# Swaps in an antibody Fv against a Treponema DUF2764 family protein

The target is a DUF2764 family protein from Treponema sp.: MSFYYLMSQLPYFSLSQSSPLPITESYFLELAERNLNEAQLKTLKNISLVPEKKPREIDSSFLTAYYAWERDLRFVLGQIRGQRLKKDFSVPNNLSQSFEILSIARTATGFESPLEAEQFLNEQRFLAIKKLQPMDYFSLDSVYAYGLQLKLALRIKQFNEEAGLAEYRSMYDTILGESK

The starting Fv, with each chain numbered sequentially: VH: DVQLQESGPSLVKPSQTLSLTCSVTGDVSKAGILSWIRKFPGNRLEYMGYVDGDGDAVYNPSLKSRISITRDTSKNQYYLDLNSVTTEDTATYYCANFALNYWGQGTLVTVSA VL: DIVLTQSPATLSVTPGNSVSLSCRASQSVSVFLHWYQQKSHESPRLLIKAIYYRASGIPSRFSGSGSGTDFTLSINSVETEDFGMYFCQQGSSLPFTFGGGTKLEIK

Computed backbone of the complex, before any changes:
């Protein structure tokens, strides 16, 4: 089934944009409701940036692959933070992906700023979605990939705003807290 | 902050084993997976390998038959052994963390008869 | 092994002028291209991580750009403290490899 009419209405965006995103999640879901059946729309609405610990069968090869990639990334990050690189994580789904995930995780742990580490990780997540998305731009999985990218872009904007507020609050609390 | 410092002999004879120690002080958790790197005369850098917290090591294939990287957790020390050295192994040897953002000062090892 | 070719080998510049240093990889290293500075008798110092991210304490006159196989370190308004060796390093695959370096020297 081709999703030409849905996908052709969706604006392009990237993480380097300094302006607001050209589409809201609610408007994207409105367009999707007109083009997806009930099961497909349920799958789209249940997309998450944080995969469930127990994998569930999903009728989407893209989402299955992305969630496996994200689980492997989180596992390797935990291994490096625990200072133990167990052999069982060094051979994930394929050799090329294994080296990439290790490189992402190793690079992320080298940042002294947790904010920069998370920003780097989110950029890598965006690139992973682009790499894993199907070649057929008008496929159902391309709809899911777009939804996941949009959700990630919104998370990045929220994270940067929360980080700015947290830095401001910490500086403000330091000035006031001197009287403690 | 973490401090890394290499130590060992500055002169080694051909065919012997080059043995170096990396001592870690300060925030030792930042050096848990530790790398060795060397710089040859002429500014060529070579990544030698790393060892993790369980003592499992991964080596550059070019050195695999001659290299051993080990650790002693109780001493916060890491060790490099390079067997059967030649004059081509003359280099400044560095230890660094896994992400290569914290480096020791380096120690020059000359291999000469 | 991934070969990193740095050019030029030596770059002479008058302080206050801007320069660009090139690093080319024999195959894609994705975003895992890092830049180091090394002065005489010092250990390498991380300048730029993952193409774009300045390390802590690195002045804003240093910036990185590029993608895949072609990367550039730019120094805007070179200062006398900037003279020394510059290395690129790929962290995409084992063994990690370094470029041959660019020597930045006073003109």
């Amino acid at each position: 089934m081709s999703f030409y009419y849905l996908m052709s209405q969706l604006p392009y965006f990237s993480l380097s944009q300094s302006s607001p995103l050209p589409i809201t999640e609610s408007y994207f879901l409105e367009l999707a409701e007109r083009n997806l059946n009930e099961a497909q729309l349920k799958t789209l609405k249940n997309i998450s940036l944080v995969p469930e610990k127990k994998p569930r069968e999903i009728d989407s090869s893209f989402l299955t692959a992305y969630y496996a990639w994200e689980r492997d990334l989180r596992f390797v990050l935990g291994q490096i933070r625990g200072q133990r690189l167990k052999k069982d994580f060094s051979v994930p789904n394929n050799l090329s992906q294994s080296f990439e995930i290790l490189s992402i995780a190793r690079t992320a742990t080298g940042f002294e700023s947790p904010l920069e580490a998370e920003q780097f990780l989110n950029e890598q997540r965006f690139l992973a979605i682009k790499k894993l998305q199907p070649m057929d731009y008008f496929s159902l999985d391309s709809v899911y990939a777009y939804g996941l990218q949009l959700k990630l872009a919104l998370r990045i904007k929220q994270f940067n705003e929360e980080a700015g507020l947290a830095e401001y609050r910490s500086m403000y609390d330091t000035i006031l807290g001197e009287s403690k | 902050d973490v401090q890394l410092q290499e130590s060992g002999p500055s002169l080694v004879k051909p065919s012997q084993t080059l043995s170096l120690t990396c001592s870690v002080t300060g925030d030792v958790s930042k050096a848990g997976i530790l790398s060795w790197i060397r710089k040859f005369p002429g500014n060529r850098l070579e990544y030698m390998g790393y060892v993790d917290g369980d003592g499992d090591a991964v080596y550059n294939p070019s050195l695999k038959s001659r290299i051993s990287i080990t650790r002693d957790t109780s001493k916060n020390q890491y060790y490099l052994d390079l067997n059967s050295v030649t004059t081509e192994d003359t280099a400044t040897y560095y230890c660094a963390n896994f992400a290569l953002n914290y480096w020791g000062q380096g120690t020059l090892v000359t291999v000469s008869a | 092994d991934i070969v990193l070719t740095q050019s030029p080998a030596t770059l002479s510049v008058t302080p206050g002028n801007s320069v660009s240093l090139s690093c080319r990889a024999s195959q894609s290293v994705s975003v895992f291209l890092h830049w180091y500075q090394q002065k005489s008798h010092e250990s390498p110092r991380l300048l730029i991580k993952a193409i774009y991210y300045r390390a802590s304490g690195i002045p804003s006159r240093f910036s990185g750009s590029g993608s895949g196989t072609d990367f550039t370190l730019s120094i805007n308004s070179v200062e006398t403290e900037d003279f020394g060796m510059y290395f690129c390093q790929q962290g995409s695959s084992l063994p990690f490899t370094f470029g041959g370096g660019t020597k930045l020297e006073i003109k």

All structures and binding outcomes here are computed predictions, not measurements.

## Heavy Y50R

Heavy Tyr50, in CDR-H2, packs against target Leu85. Incorporating Y50R is predicted to reduce affinity sharply. No reliable pose emerges, perhaps because a charged side chain is a poor partner for leucine. The starting design remains the template, the best so far.

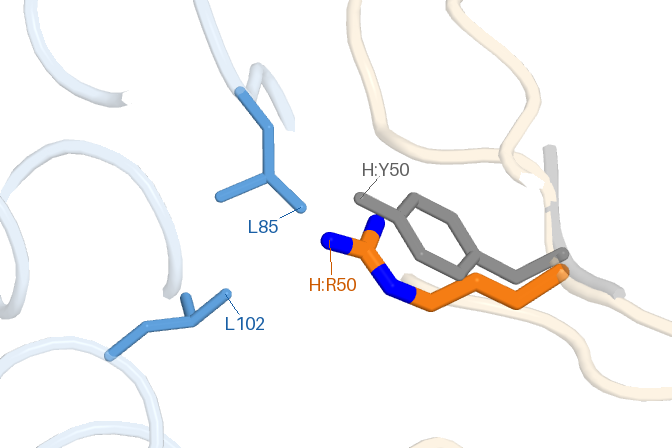
Heavy Y50R overlaid on the template's pose near target Leu85 and Leu102, with the old side chain gray, the new orange and target residues blue. Each close-up shows one of several predicted models, with close polar atoms joined by dashes; the text follows the consensus of the predictions, so the two can differ.

## Light S56R

Light Ser56, in CDR-L2, grazes target Glu112. With S56R, the modelled binder is about as tight as the template, which stays. Arginine forms a salt bridge with Glu112, but the cost of shedding water may cancel the gain.

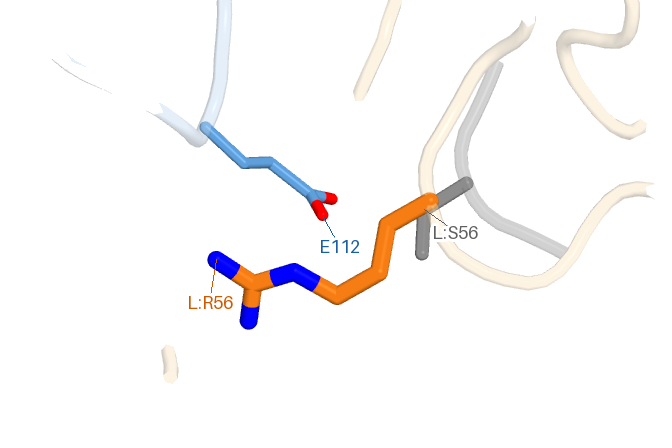
Light S56R beside target Glu112.

## Heavy D52F

Heavy Asp52, in CDR-H2, hydrogen-bonds to the backbone of target Leu85. Introduced here, D52F is a predicted setback and is dropped. The pose becomes uncertain, and phenylalanine's ring cannot supply that bond, a likely cause.

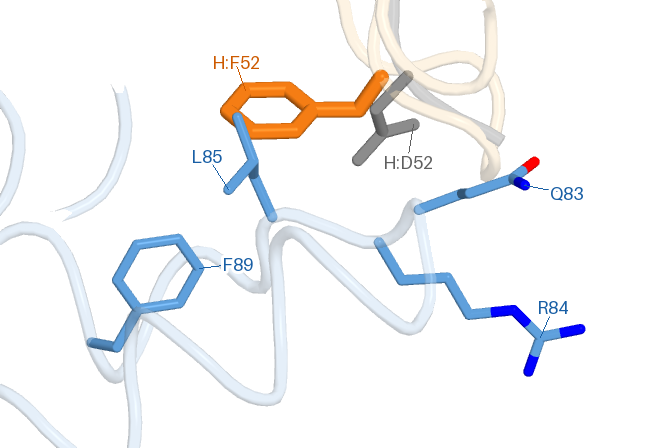
Heavy D52F overlaid on the template's pose near target Gln83, Arg84, Leu85 and Phe89.

## Light F96M

Light Phe96, in CDR-L3, rests against target Arg106. Incorporating F96M is expected to boost affinity, and this becomes the template. Methionine keeps the contact, while heavy Phe98 loses its backbone hydrogen bond to Arg106. A flexible side chain may fit better around the arginine, though the contacts alone do not explain the gain.

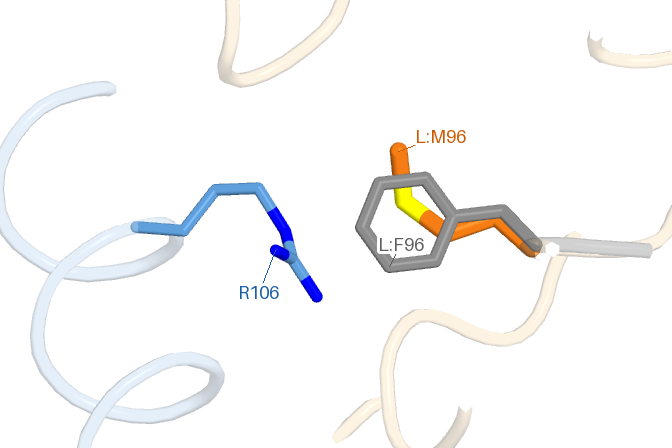
Light F96M beside target Arg106.

## Light V31A

Light Val31, in CDR-L1, packs against target Phe120. V31A yields a binder predicted to match the template and is not kept. Alanine leaves Phe120 and only brushes target Gln124, suggesting that valine's contact contributes little.

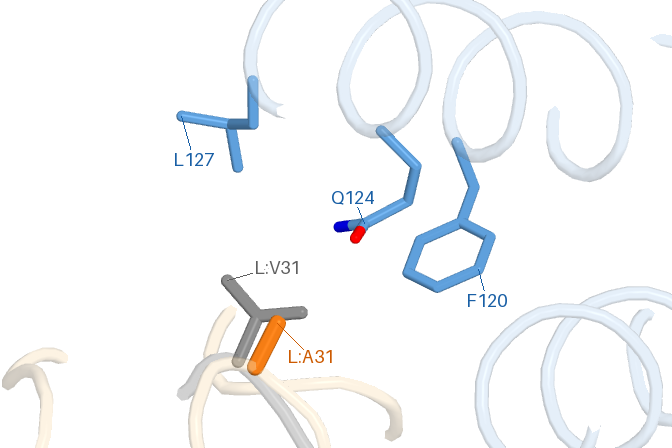
Light V31A near target Phe120, Gln124 and Leu127.

## Heavy G32W/A99W and light Y52H

Heavy Gly32 skims target Gln83, heavy Ala99 packs against target Arg106, and light Tyr52 just reaches target Glu123. Together, the swaps are neutral for predicted binding and are set aside.

Heavy Trp32 packs on Gln83, and heavy Trp99 covers target Arg106, Thr109 and Gly110, hydrogen-bonding to the first two. Light His52 makes no lasting contact. Heavy Ile33 and Phe98 lose their grip on target Ile80 and Leu102, respectively, so the added bulk may simply trade one contact for another.

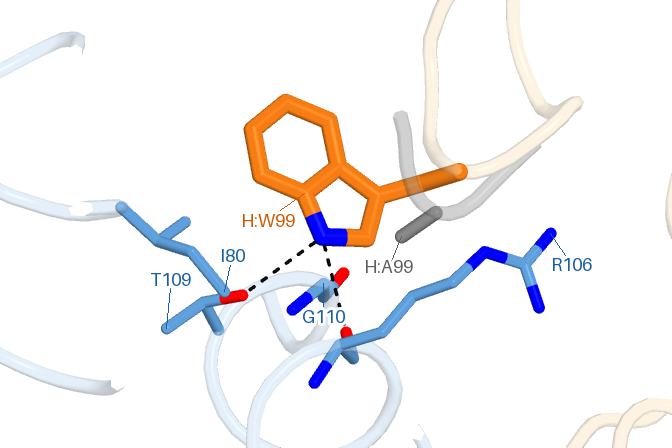
Heavy A99W among target Ile80, Arg106, Thr109 and Gly110.

## Light K49R

Light Lys49, a framework residue, lies against target Thr107, Gly110 and Phe111. Incorporating K49R is predicted to leave affinity about the same, so the template stands. Arginine adds a hydrogen bond to the Gly110 backbone, but still places a charge on an uncharged patch, which may limit the benefit.

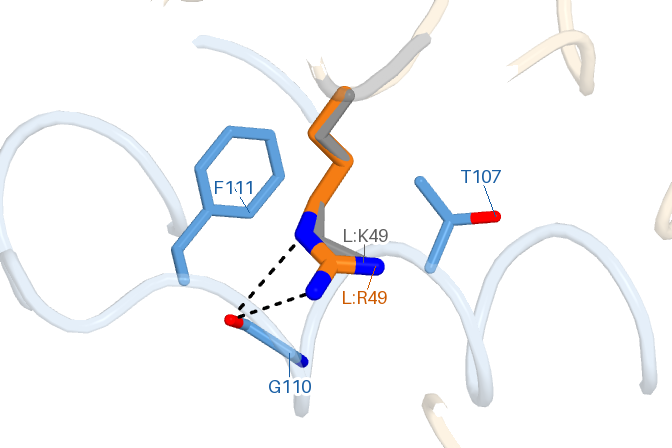
Light K49R near target Thr107, Gly110 and Phe111, with the earlier binder overlaid on the new pose.

## Light F32I/Y52R/S92Y

Light Phe32 packs against target Ser103 and Ile104, light Tyr52 grazes target Glu123, and light Ser92 hydrogen-bonds through its backbone to Ser103. This trial gives a predicted tighter binder, which becomes the template.

Ile32 retains both contacts, Arg52 forms a salt bridge with Glu123, and Tyr92 packs against target Glu100. The new charge pair and packing plausibly outweigh the loss of backbone bonds from light positions 91 and 92 to Ser103, but no single swap can be credited.

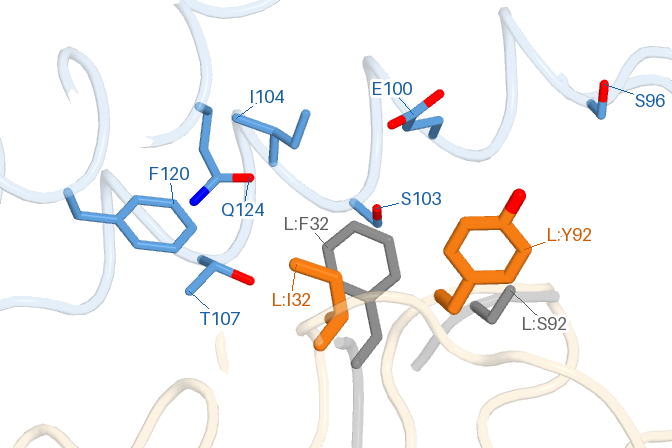
Light F32I/S92Y near target residues including Glu100, Ser103 and Ile104.

## Light K49L

Light Lys49 still faces target Thr107, Gly110 and Phe111. Introduced into this binder, K49L is a predicted improvement and is carried forward. Leucine touches the same residues, and light His34 now packs against Thr107. Since arginine brought no gain, this patch probably prefers a hydrophobic side chain to a positive one.

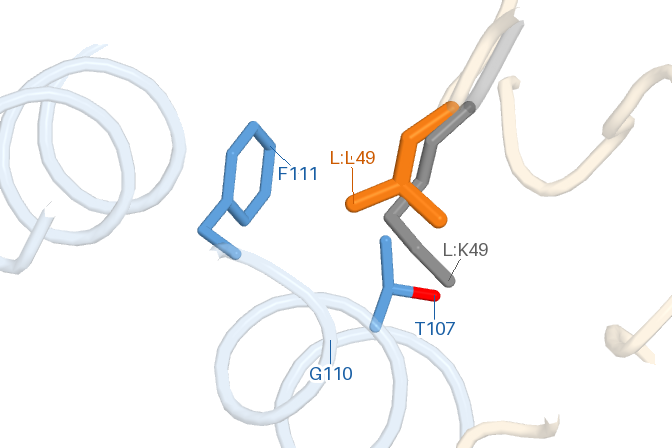
Light K49L against target Thr107, Gly110 and Phe111.

## Heavy V58D

Heavy Val58, in CDR-H2, has no consistent contact with the target. V58D is not expected to alter affinity and is left out. Aspartate finds no partner either, which likely explains the indifference.

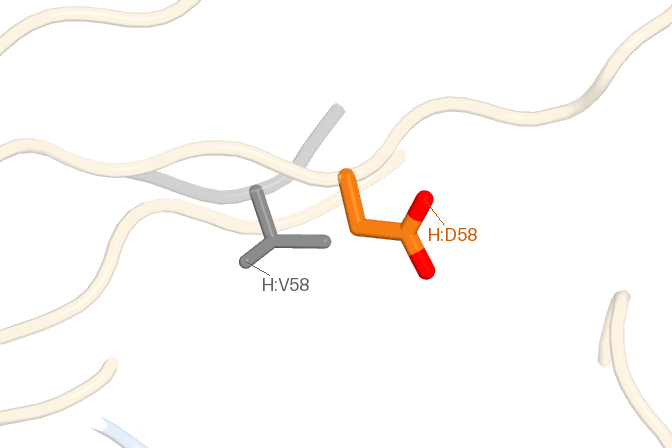
Heavy V58D, with no target residue near enough to draw.

## Heavy S29F

Heavy Ser29, in CDR-H1, brushes target Gln83. With S29F, the modelled binder is about as tight as the template, which is retained. Even the larger ring only skims Gln83, apparently burying little extra surface.

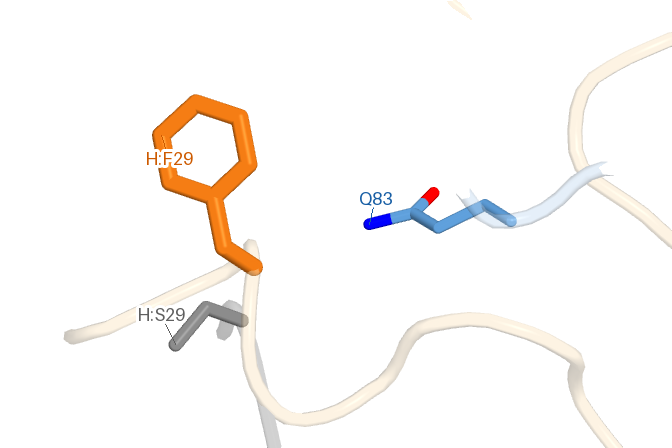
Heavy S29F near target Gln83.

## Heavy Y50F/Y102K and light Y92H

Heavy Tyr50 packs against target Leu85, heavy Tyr102 hydrogen-bonds to target Glu112, and light Tyr92 rests on target Glu100. The combination is a large predicted setback and is discarded. Without a dependable pose, the cause is unclear, although both trials that replace heavy Tyr50 fare badly.

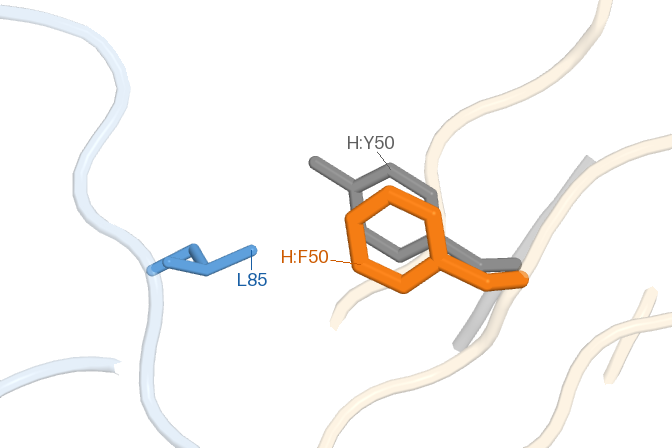
Heavy Y50F overlaid on the template's pose beside target Leu85.

## Heavy D54Q/Y102I and light Y53E

Heavy Asp54 forms a salt bridge with target Arg84, and heavy Tyr102 bonds to target Glu112. Light Tyr53 packs against target Phe111 and Phe120 and hydrogen-bonds to Glu123. Incorporating these swaps is predicted to reduce affinity greatly, so the template holds.

No trustworthy pose results. Losing the salt bridge, losing the tyrosine contacts and placing a negative charge near Glu123 could each contribute.

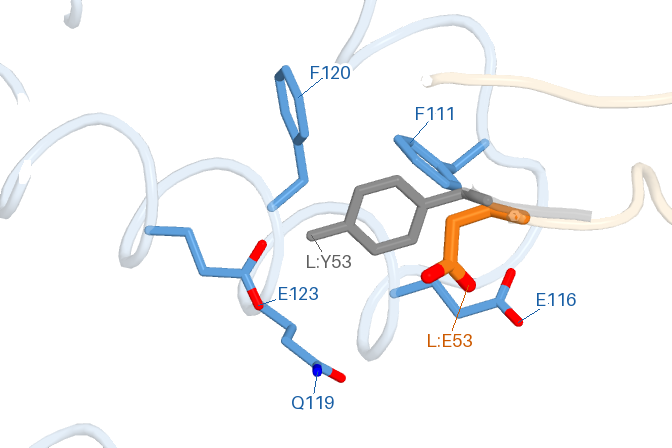
Light Y53E near target Phe111, Glu116, Gln119, Phe120 and Glu123.

## Heavy D52G and light L49A/Y92N

Heavy Asp52 touches target Arg84 and bonds to the Leu85 backbone, light Leu49 covers target Thr107, Gly110 and Phe111, and light Tyr92 meets target Glu100. This variant is a predicted looser binder than the template and is not adopted.

Heavy Gly52 only grazes target Gln83, light Ala49 keeps just Phe111, and light Asn92 skims target Phe99 and Ser103. New contacts elsewhere apparently cannot compensate for shrinking all three side chains.

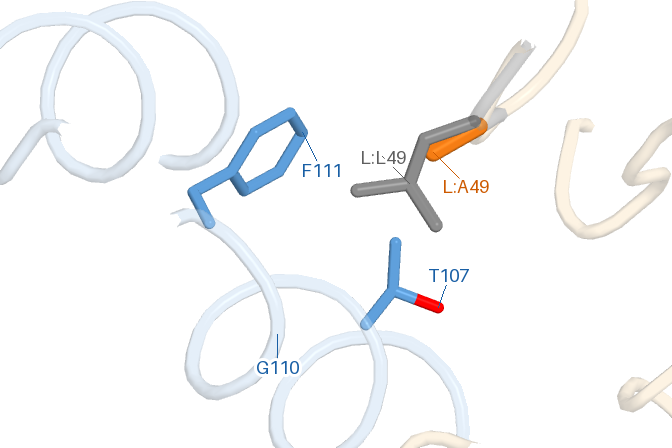
Light L49A near target Thr107, Gly110 and Phe111.

## Heavy F98I

Heavy Phe98, in CDR-H3, packs against target Ile80, Leu85 and Arg106. F98I is a neutral change for predicted binding, and phenylalanine stays. Isoleucine loses Ile80 but keeps the other two, while heavy Asp52 and Asp54 gain salt bridges with target Lys86, possibly offsetting the loss.

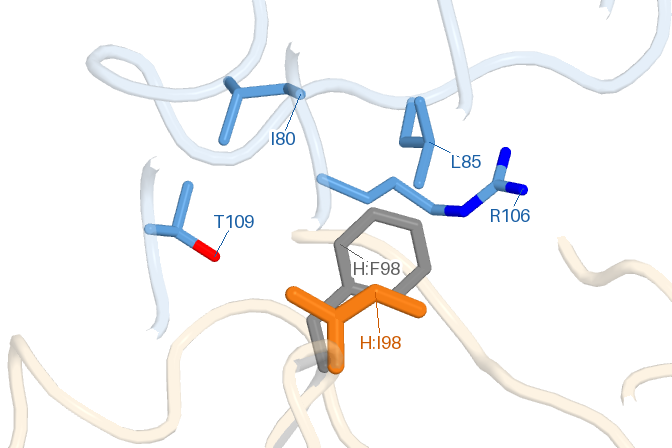
Heavy F98I among target Ile80, Leu85, Arg106 and Thr109.

## Heavy I33Y and light A50P/M96A

Heavy Ile33 nestles against target Ile80, Gln83 and Leu85, light Ala50 against target Phe120, and light Met96 against target Arg106. Incorporating these swaps is expected to weaken binding severely, and they are dropped.

The pose shifts. Heavy Tyr33 retains only Ile80, light Pro50 adds target Thr107, and light Ala96 hardly reaches Arg106. Heavy Asp52 and Gly53 lose their bonds to the target backbone. The bulky tyrosine may dislodge CDR-H2, but this trial cannot separate the swaps.

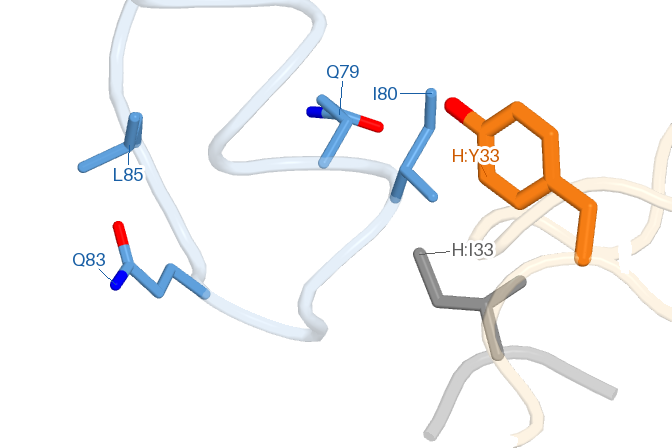
Heavy I33Y near target Gln79, Ile80, Gln83 and Leu85.

## The final design

The best design carries light F32I/K49L/Y52R/S92Y/F96M and the original heavy chain. Its modelled interface is confident, and it is predicted to bind far better than the start.

Its sequence is: VH: DVQLQESGPSLVKPSQTLSLTCSVTGDVSKAGILSWIRKFPGNRLEYMGYVDGDGDAVYNPSLKSRISITRDTSKNQYYLDLNSVTTEDTATYYCANFALNYWGQGTLVTVSA VL: DIVLTQSPATLSVTPGNSVSLSCRASQSVSVILHWYQQKSHESPRLLILAIRYRASGIPSRFSGSGSGTDFTLSINSVETEDFGMYFCQQGYSLPMTFGGGTKLEIK

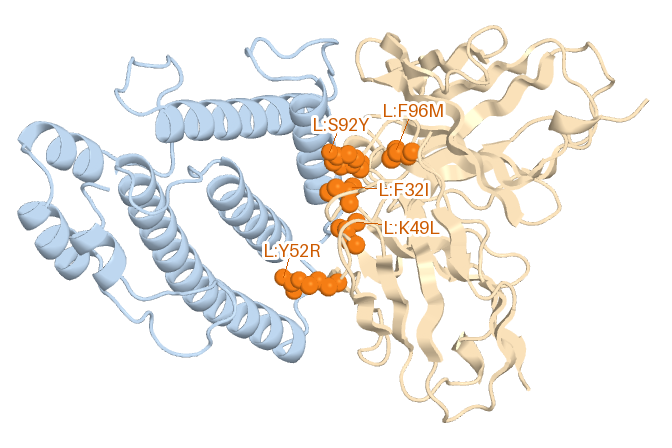
The final complex, with the target pale blue, the binder pale orange and the changed side chains as orange spheres.

## What this target wants

Around target Ile80 and the Gln83–Leu85 loop, the predictions favor hydrophobic packing from heavy Ile33, Tyr50 and either phenylalanine or isoleucine at heavy 98. Heavy Asp52 and Gly53 bond to the loop's backbone, and heavy Asp54 pairs with target Arg84.

Single swaps support leucine at light 49, against target Thr107, Gly110 and Phe111, and methionine at light 96, against target Arg106. Light Ile32, Arg52 and Tyr92 are favored as a set. The tyrosines at light 53 and heavy 102, which bond to target Glu123 and Glu112 respectively, seem worth preserving, though they were changed only in combinations.

The predictions argue against arginine at heavy 50, phenylalanine at heavy 52 and shrinking several contact residues at once. Extra charge or bulk at the rim, as at light 56 or heavy 29, brings no expected gain.